# A nanobody against a Hyellaceae response regulator

The target is a two-component system response regulator from Hyellaceae, possibly a single domain of the protein: MKNLLIVEDSFIDLNNFIPLFLRKGFNVLITRSGAEALRIIENSPPDIILLDVILPDISGFNVCQRLKQKAATKNIPVVICSIRKSEIEQFWGLKIGANAYLTKPVGQENLVNTIDRLVA

The starting binder is a nanobody (VHH): QVQLQESGGGLVQAGGSLRLSCAASGSIFSDDFMGWYRQAPGKEREFVAAINWDGLAGYADSVKGRFTISRDNAKNTVYLQMNSLKPEDTAVYYCAVVPTRTKDDNYWGQGTQVTVSS

Folding the sequences together gives this model.
């Protein structure tokens, strides 16, 4: 059973994501802040991270960059999924090391296929 | 609220150099991106260069190798060093702050004219 960490502040998006990945057989862990996400990942590394950019304390870009700069966490796949969709934000997501960048609204098939490909 | 003021534009001959500056004031988070866009008459505004809080820079293909972006976080200022200028670089250059913690649209400066004569 694979561990998926969802880092997301929106209750609407969490209500969409949690049932989807429970049906796919993931063990789903949730946090709503970037700092808490970094603590959780350090203590119990997940198999894959679904990460929003807009978080209450630090941006998801900053979270992703920190993870990719550390040997202990750099190999954990990070999927950014966010309403921030401009060309420069997508460019930065990939340049700092995100393994995929998906823009909301995201189709369930696209989201699941992306996560399945990266966690395999 | 973020306010951006560009400077350093002007008229230069092809092959010449200019250095643009953009001073930012207001509520800027350290992990917001800063960058430069340009708009030539009759064209859409296009990306030129951007830099993150850590100094990692990215460039449009058309300017790579000729332009260098840098950032002074203590002054909330971003610079664009433009070398080997070509007439096709002629445009109004806009400084931008790309928010990463809010849903706000980008913040834009008023622009500075760069004109490259042949």
């Amino acid at each position: 059973m694979k561990n998926l960490l969802i880092v997301e502040d929106s209750f609407i998006d969490l209500n969409n994501f949690i049932p989807l990945f429970l049906r796919k057989g993931f063990n789903v862990l949730i946090t709503r802040s970037g700092a808490e996400a970094l603590r959780i990942i350090e203590n119990s590394p997940p198999d894959i991270i679904l990460l929003d950019v807009i978080l209450p304390d630090i941006s998801g870009f900053n979270v992703c960059q920190r993870l990719k700069q550390k040997a202990a966490t750099k190999n954990i796949p990070v999927v950014i999924c966010s309403i921030r969709k401009s060309e420069i934000e997508q460019f930065w997501g990939l340049k700092i090391g995100a393994n995929a960048y998906l823009t909301k609204p995201v189709g369930q098939e696209n989201l699941v296929n992306t996560i399945d490909r990266l966690v395999a | 609220q973020v306010q951006l003021q560009e400077s350093g534009g002007g008229l230069v001959q092809a092959g010449g150099s200019l250095r643009l500056s953009c001073a930012a004031s207001g509520s800027i988070f350290s992990d917001d991106f800063m960058g430069w866009y340009r708009q030539a008459p009759g064209k859409e505004r296009e990306f030129v260069a951007a830099i993150n809080w850590d100094g990692l820079a990215g460039y449009a293909d058309s300017v790579k190798g000729r332009f260098t972006i840098s950032r002074d976080n203590a002054k909330n200022t971003v610079y664009l060093q433009m070398n080997s200028l070509k007439p096709e670089d002629t445009a109004v250059y806009y400084c931008a702050v790309v928010p990463t913690r809010t849903k706000d649209d980008n913040y834009w400066g008023q622009g500075t004219q760069v004109t490259v004569s042949s």

The site has a helical part and a loop part. On the target's helices, Phe61, Ile88, Phe91 and Trp92 offer hydrophobic surface beside polar Gln65 and Lys95. The loop part comprises target residues 53 to 59, Ile83, Arg84 and Ser86. The nanobody's CDR2 and framework face the helices, while CDR1 and CDR3 reach both parts.

Residues are numbered sequentially along each chain, without an antibody numbering scheme, and mutations always refer to the binder. All structures and binding effects here are computed predictions, with no experimental measurements behind them.

## CDR2 and the neighboring loops

Round 1 tries D54E/L56K, which ranks worse than the starting design. Originally, binder Asp54 hydrogen-bonds to target Gln65 and Gln69, and binder Leu56 lies against target Trp92 and Lys95. The variant cannot be placed reliably, so its contacts are unknown. A lysine beside Lys95 could be repelled, though the longer acid at 54 may also matter.

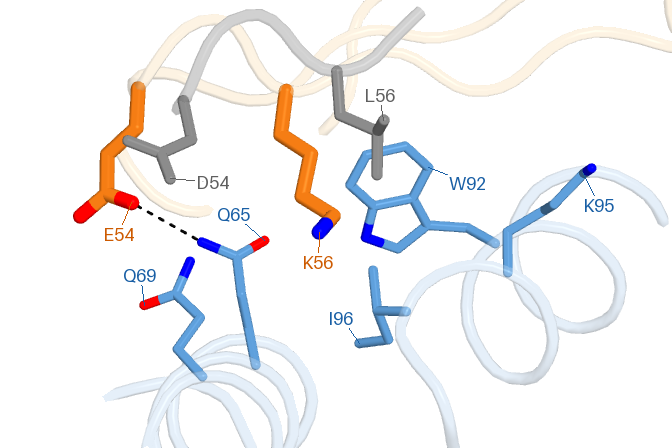
The D54E/L56K mutations near target Gln65, Gln69, Trp92 and Lys95, with old side chains gray, new ones orange and target residues blue. Only one of the repeated predictions is pictured each time, with dashes for its possible hydrogen bonds; the text counts only contacts that most of the models share.

In round 2, G58D/P99F gives weaker predicted binding. Binder Gly58 only grazes target Phe91, Trp92 and Lys95, while the backbone of binder Pro99 hydrogen-bonds to target Arg84. No dependable pose emerges. Burying a charge beside aromatic rings can be costly, but the two mutations cannot be judged separately.

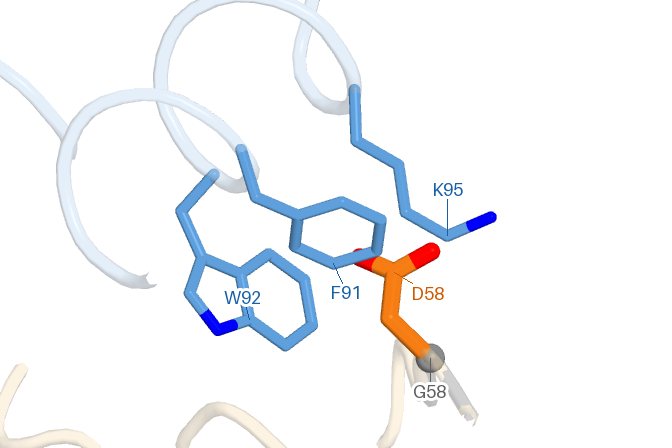
G58D near target Phe91, Trp92 and Lys95, with the variant laid onto the earlier design's pose.

Round 3, F33Y/T102S, is predicted to be deleterious. Binder Phe33 rests on target Phe61 and Trp92, and binder Thr102 bonds to target Arg84 through its backbone. The variant's placement is uncertain. One possibility is that tyrosine's hydroxyl finds no partner in this hydrophobic spot.

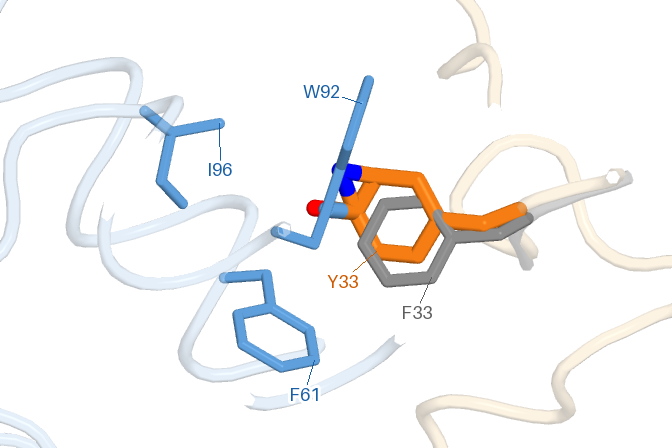
F33Y beside target Phe61, Trp92 and Ile96.

W53F/L56W, in round 4, ranks about the same as the start. Binder Trp53 covers target Phe61, Asn62 and Gln65, whereas phenylalanine keeps no consistent contact. The new Trp56 retains the old leucine's partners and adds target Ile88 and Phe91. Elsewhere, binder Phe33 gains target Ile88 but loses Phe61, and binder Asp31 loses its bond to the target Ser59 backbone. Gains and losses appear to cancel.

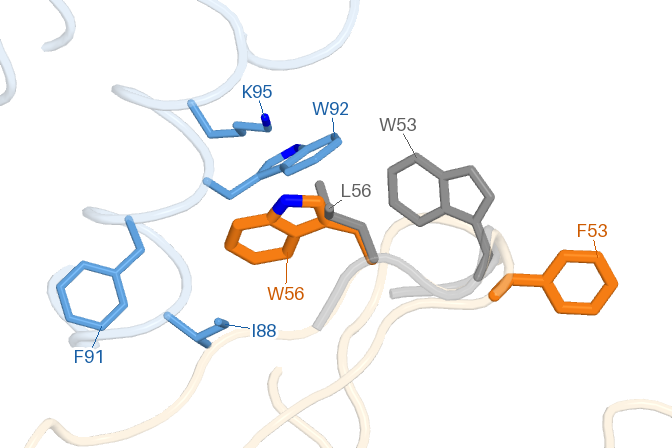
W53F/L56W with target Ile88, Phe91, Trp92 and Lys95, the old binder laid onto the new pose.

Round 5 brings D54G/K103I, and it ranks worse. Glycine cannot make the side-chain hydrogen bonds of binder Asp54, and isoleucine replaces the flexible Lys103 that leans on target Ile83. Without a trustworthy pose, the cause stays open. The starting sequence remains the best design so far.

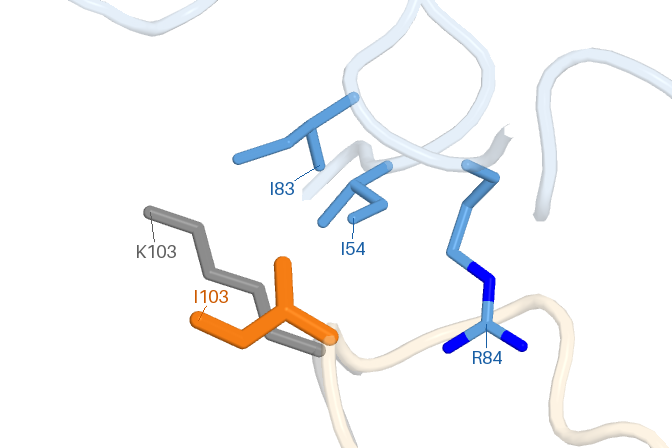
K103I near target Ile54, Ile83 and Arg84.

## CDR1 and the aromatic patch

Round 6 tests F33L alone, and predicted binding is stronger. Binder Leu33 keeps the contact with target Trp92 and gives up Phe61. Meanwhile, framework Tyr37 now packs against target Ile88 and hydrogen-bonds to its backbone, and framework Phe47 reaches target Phe91. The smaller hydrophobic side chain probably lets the framework settle closer to the helix. F33L is carried forward.

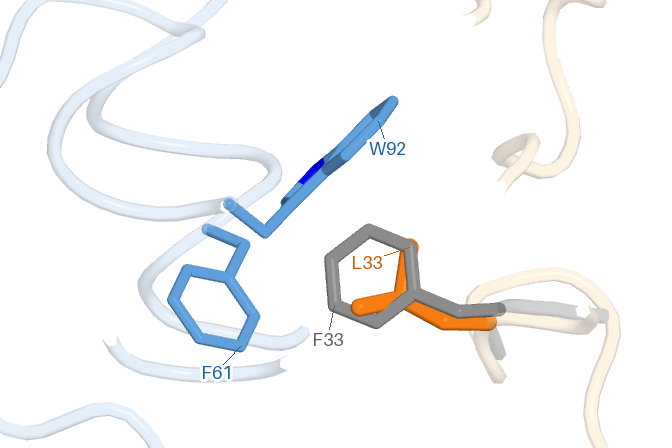
F33L next to target Phe61 and Trp92.

In round 7, D31Y/L33A ranks far worse than this new best design. Binder Asp31 hydrogen-bonds to both the side chain and backbone of target Ser59, an arrangement that bulky tyrosine is unlikely to reproduce. Alanine also removes most of the side chain that meets target Trp92. Either could explain why the complex no longer models convincingly.

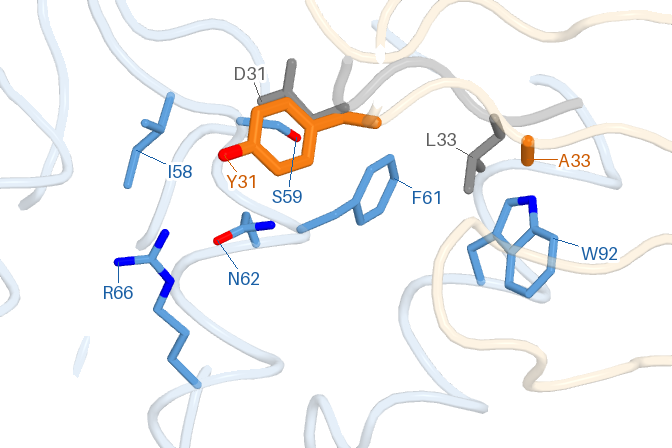
D31Y/L33A with target Ser59, Phe61, Asn62 and Trp92 among the residues drawn.

## CDR3 and the Gln65 edge

T100Y, in round 8, is predicted to be strongly deleterious. Binder Thr100 sits against target Phe61, and the tyrosine variant has no reliable pose. An aromatic neighbor might seem to invite another ring, but the likely problem is lack of room.

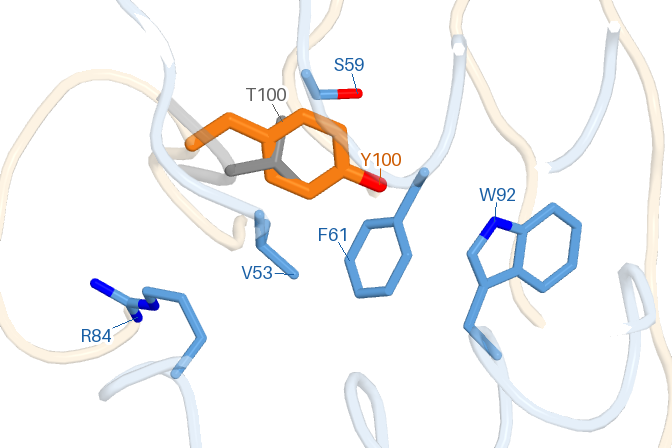
T100Y among target Val53, Ser59, Phe61, Arg84 and Trp92.

Round 9 makes D104A, which is predicted to be neutral. Binder residue 104 hydrogen-bonds to target Arg84 through its backbone, and alanine does so just as aspartate does. A distant backbone bond from binder Ala57 to target Lys95 disappears. The acid seems dispensable, but with no gain, Asp104 stays.

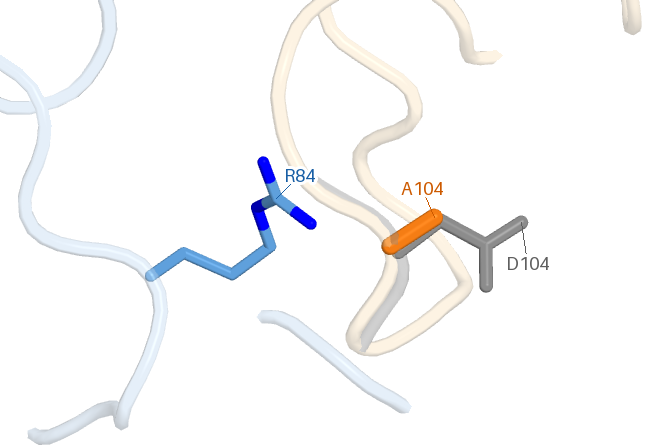
D104A beside target Arg84.

With N52Q/R101P in round 10, predicted binding is much weaker. Binder Asn52 bonds to target Gln65 and touches Trp92, while binder Arg101 bonds to the backbone of target Pro56 and Asp57. The new pose is unresolved. Proline has no hydrogen-bond donor to offer that loop, although the longer amide at 52 may share the blame.

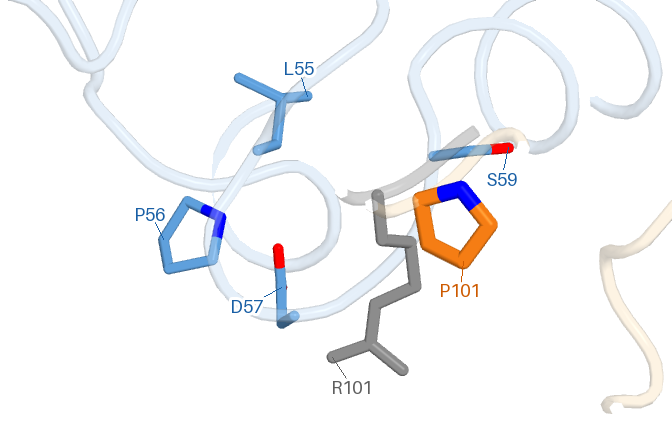
R101P by target Leu55, Pro56, Asp57 and Ser59.

Round 11, N52L/P99Q, also ranks far worse. Leucine cannot replace the hydrogen bond from binder Asn52 to target Gln65, and glutamine relaxes the backbone where binder Pro99 meets target Arg84. No credible pose is available to show which matters. Asn52 has now been replaced in two unfavorable pairs, which suggests a role without proving one.

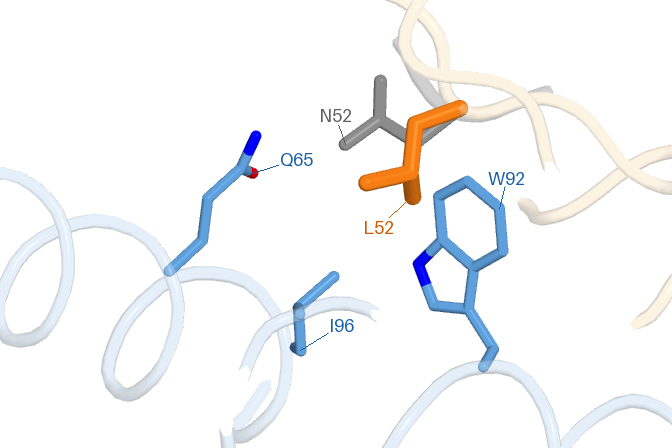
N52L near target Gln65, Trp92 and Ile96.

For D54W in round 12, predicted binding is essentially unchanged. Binder Asp54 gives up its bond to target Gln65, and tryptophan merely brushes target Asn62. Position 54 therefore looks tolerant, hinting that the partner mutations mattered in rounds 1 and 5. The F33L design remains the best so far.

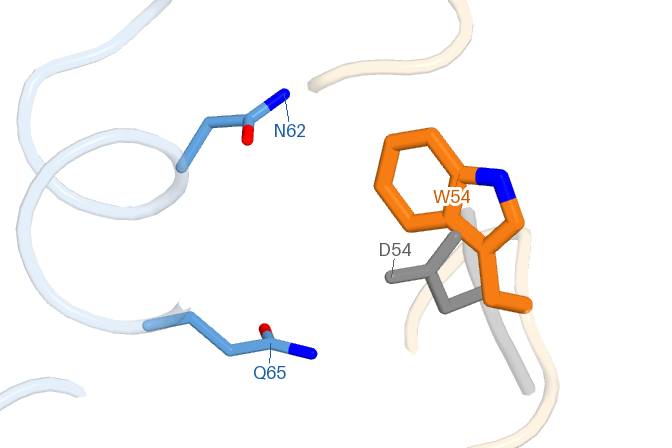
D54W with target Asn62 and Gln65.

## Around Lys95 and the target's loops

Round 13 combines L56D/T100P and ranks better. Like leucine, binder Asp56 lies against target Trp92, but it also forms a salt bridge with Lys95 and a hydrogen bond to Gln65. Binder Pro100 keeps target Phe61 and adds Ser59, and binder Leu33 now reaches Phe61 too. Charge complementarity and a compact, stiffer CDR3 could both contribute. Both mutations are kept.

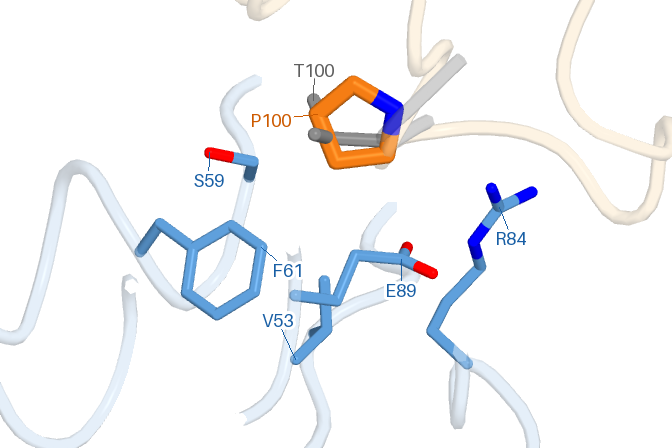
T100P among target Val53, Ser59, Phe61, Arg84 and Glu89.

A96N/K103R, in round 14, is predicted to be beneficial. Binder Ala96 has no lasting target contact, and asparagine only skims target Ile88. Binder Arg103 leans on target Ile83 as lysine did. These contacts do little to explain the gain, but the pair joins the best design so far.

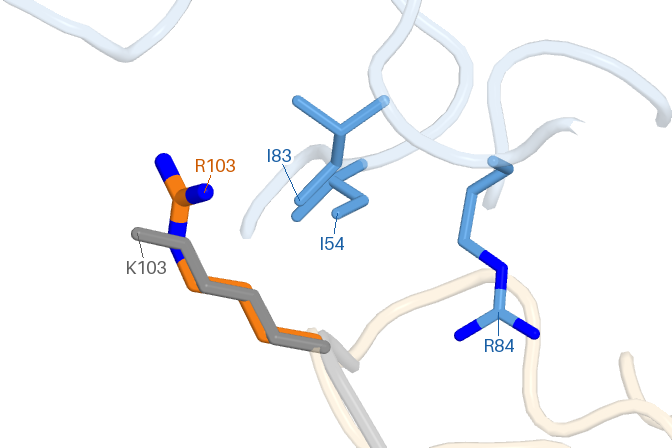
K103R near target Ile54, Ile83 and Arg84.

In round 15, D56S/R101N makes predicted binding much weaker. Binder Ser56 still touches target Trp92 but loses the Lys95 salt bridge and the Gln65 bond, which binder Asp54 picks up. Binder Asn101 bonds to the backbone of target Leu55 and Asp57 instead of Pro56 and Asp57, and lacks arginine's packing on Asp57 and Ile58. Lost charge pairing and reduced loop coverage are both plausible causes.

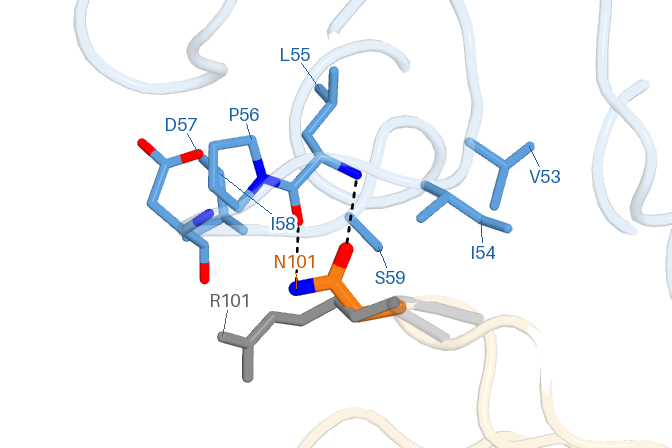
R101N along the target loop from Val53 to Ser59.

Round 16 introduces A57S/P99K, which ranks better. Binder Ala57 has only glancing contact with target Trp92 and Lys95, while Ser57 makes a backbone hydrogen bond to Lys95. Binder Lys99 loses proline's backbone bond to target Arg84 and hardly meets it. The CDR2 bond may outweigh that loss, though neither mutation is tested alone. Both are carried forward, so proline is evidently not required at 99.

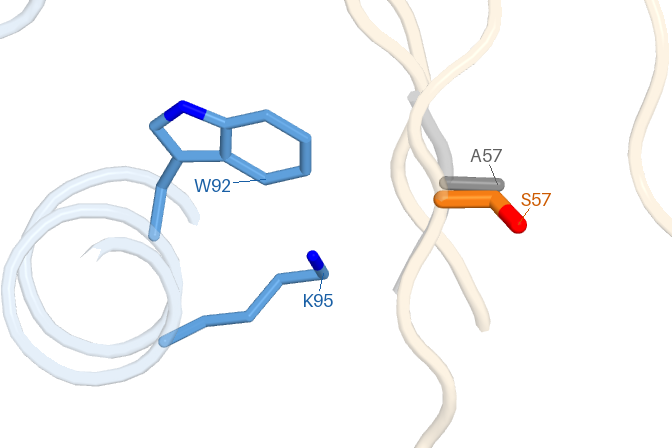
A57S beside target Trp92 and Lys95.

## CDR2 beside Phe91

Y59F, in round 17, is predicted to be neutral. Tyrosine and phenylalanine at binder position 59 both make only marginal contact with target Phe91, so the hydroxyl seems to contribute little. Tyr59 is retained.

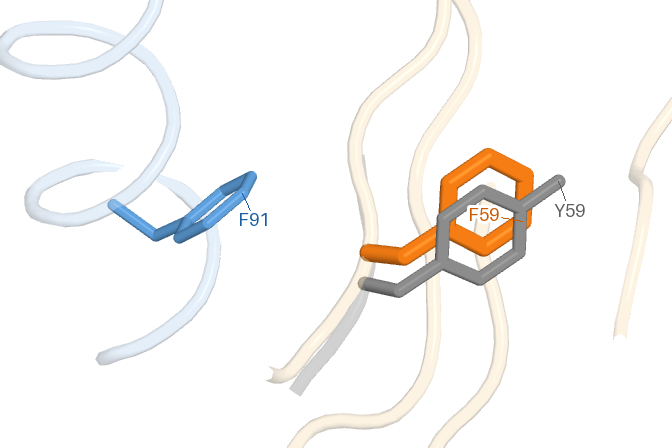
Y59F near target Phe91.

Round 18 tries G58H, and it ranks far worse. Binder His58 packs against target Trp92 and Lys95, which glycine only grazed. However, binder Asp56 loses both its Trp92 contact and its Lys95 salt bridge, and binder Phe47 loses its packing on target Glu87. The added ring apparently displaces more useful interactions than it creates.

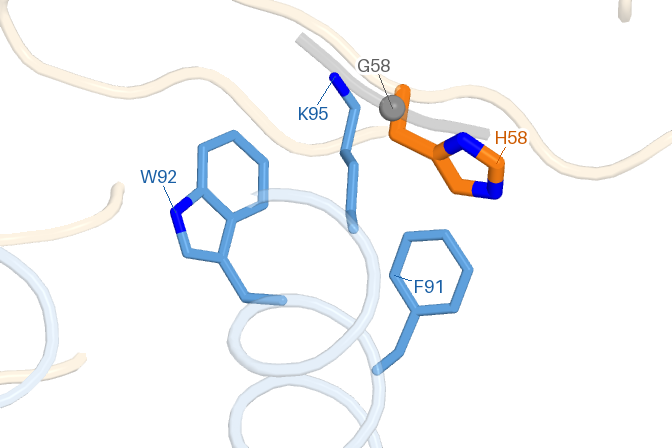
G58H with target Phe91, Trp92 and Lys95.

## The whole interface

The best design overall comes from round 16 and carries F33L/L56D/A57S/A96N/P99K/T100P/K103R. It ranks far better than the start, and its interface is predicted with confidence.

Its sequence is: QVQLQESGGGLVQAGGSLRLSCAASGSIFSDDLMGWYRQAPGKEREFVAAINWDGDSGYADSVKGRFTISRDNAKNTVYLQMNSLKPEDTAVYYCNVVKPRTRDDNYWGQGTQVTVSS

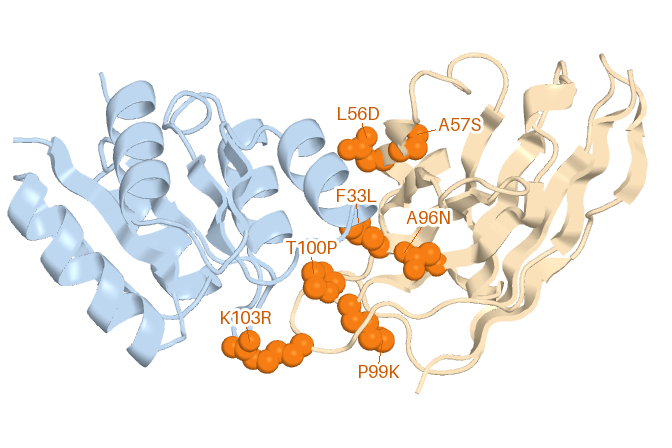
The final complex, with the target pale blue, the binder pale orange and side chains that differ from the start as orange spheres.

On the target's helices, the predictions favor close hydrophobic packing. Binder Leu33 and Pro100 cover target Phe61, with Leu33, Ala50 and Asn52 against Trp92. Binder Tyr37, Phe47, Ala50 and Val98 surround target Ile88. Leucine is preferred to phenylalanine at 33, and a compact residue appears to suit 100.

Around that core, they favor well-placed polar groups: an acid at binder 56 for target Lys95, Asp31 for target Ser59 and Asn62, and a long hydrogen-bond donor, Arg101, for the loop at target Pro56 to Ser59. These preferences rest on paired mutations and modelled contacts, so they are less certain. Target Arg84 is held by the backbone of binder 102 and 104 and by Asn106, while binder Arg103 rests on target Ile83.

Binder positions 54, 59 and 104 tolerate the single substitutions tried. The clearest things to avoid are bulky rings at 58 and 100, where the predictions favor glycine and a small side chain, respectively.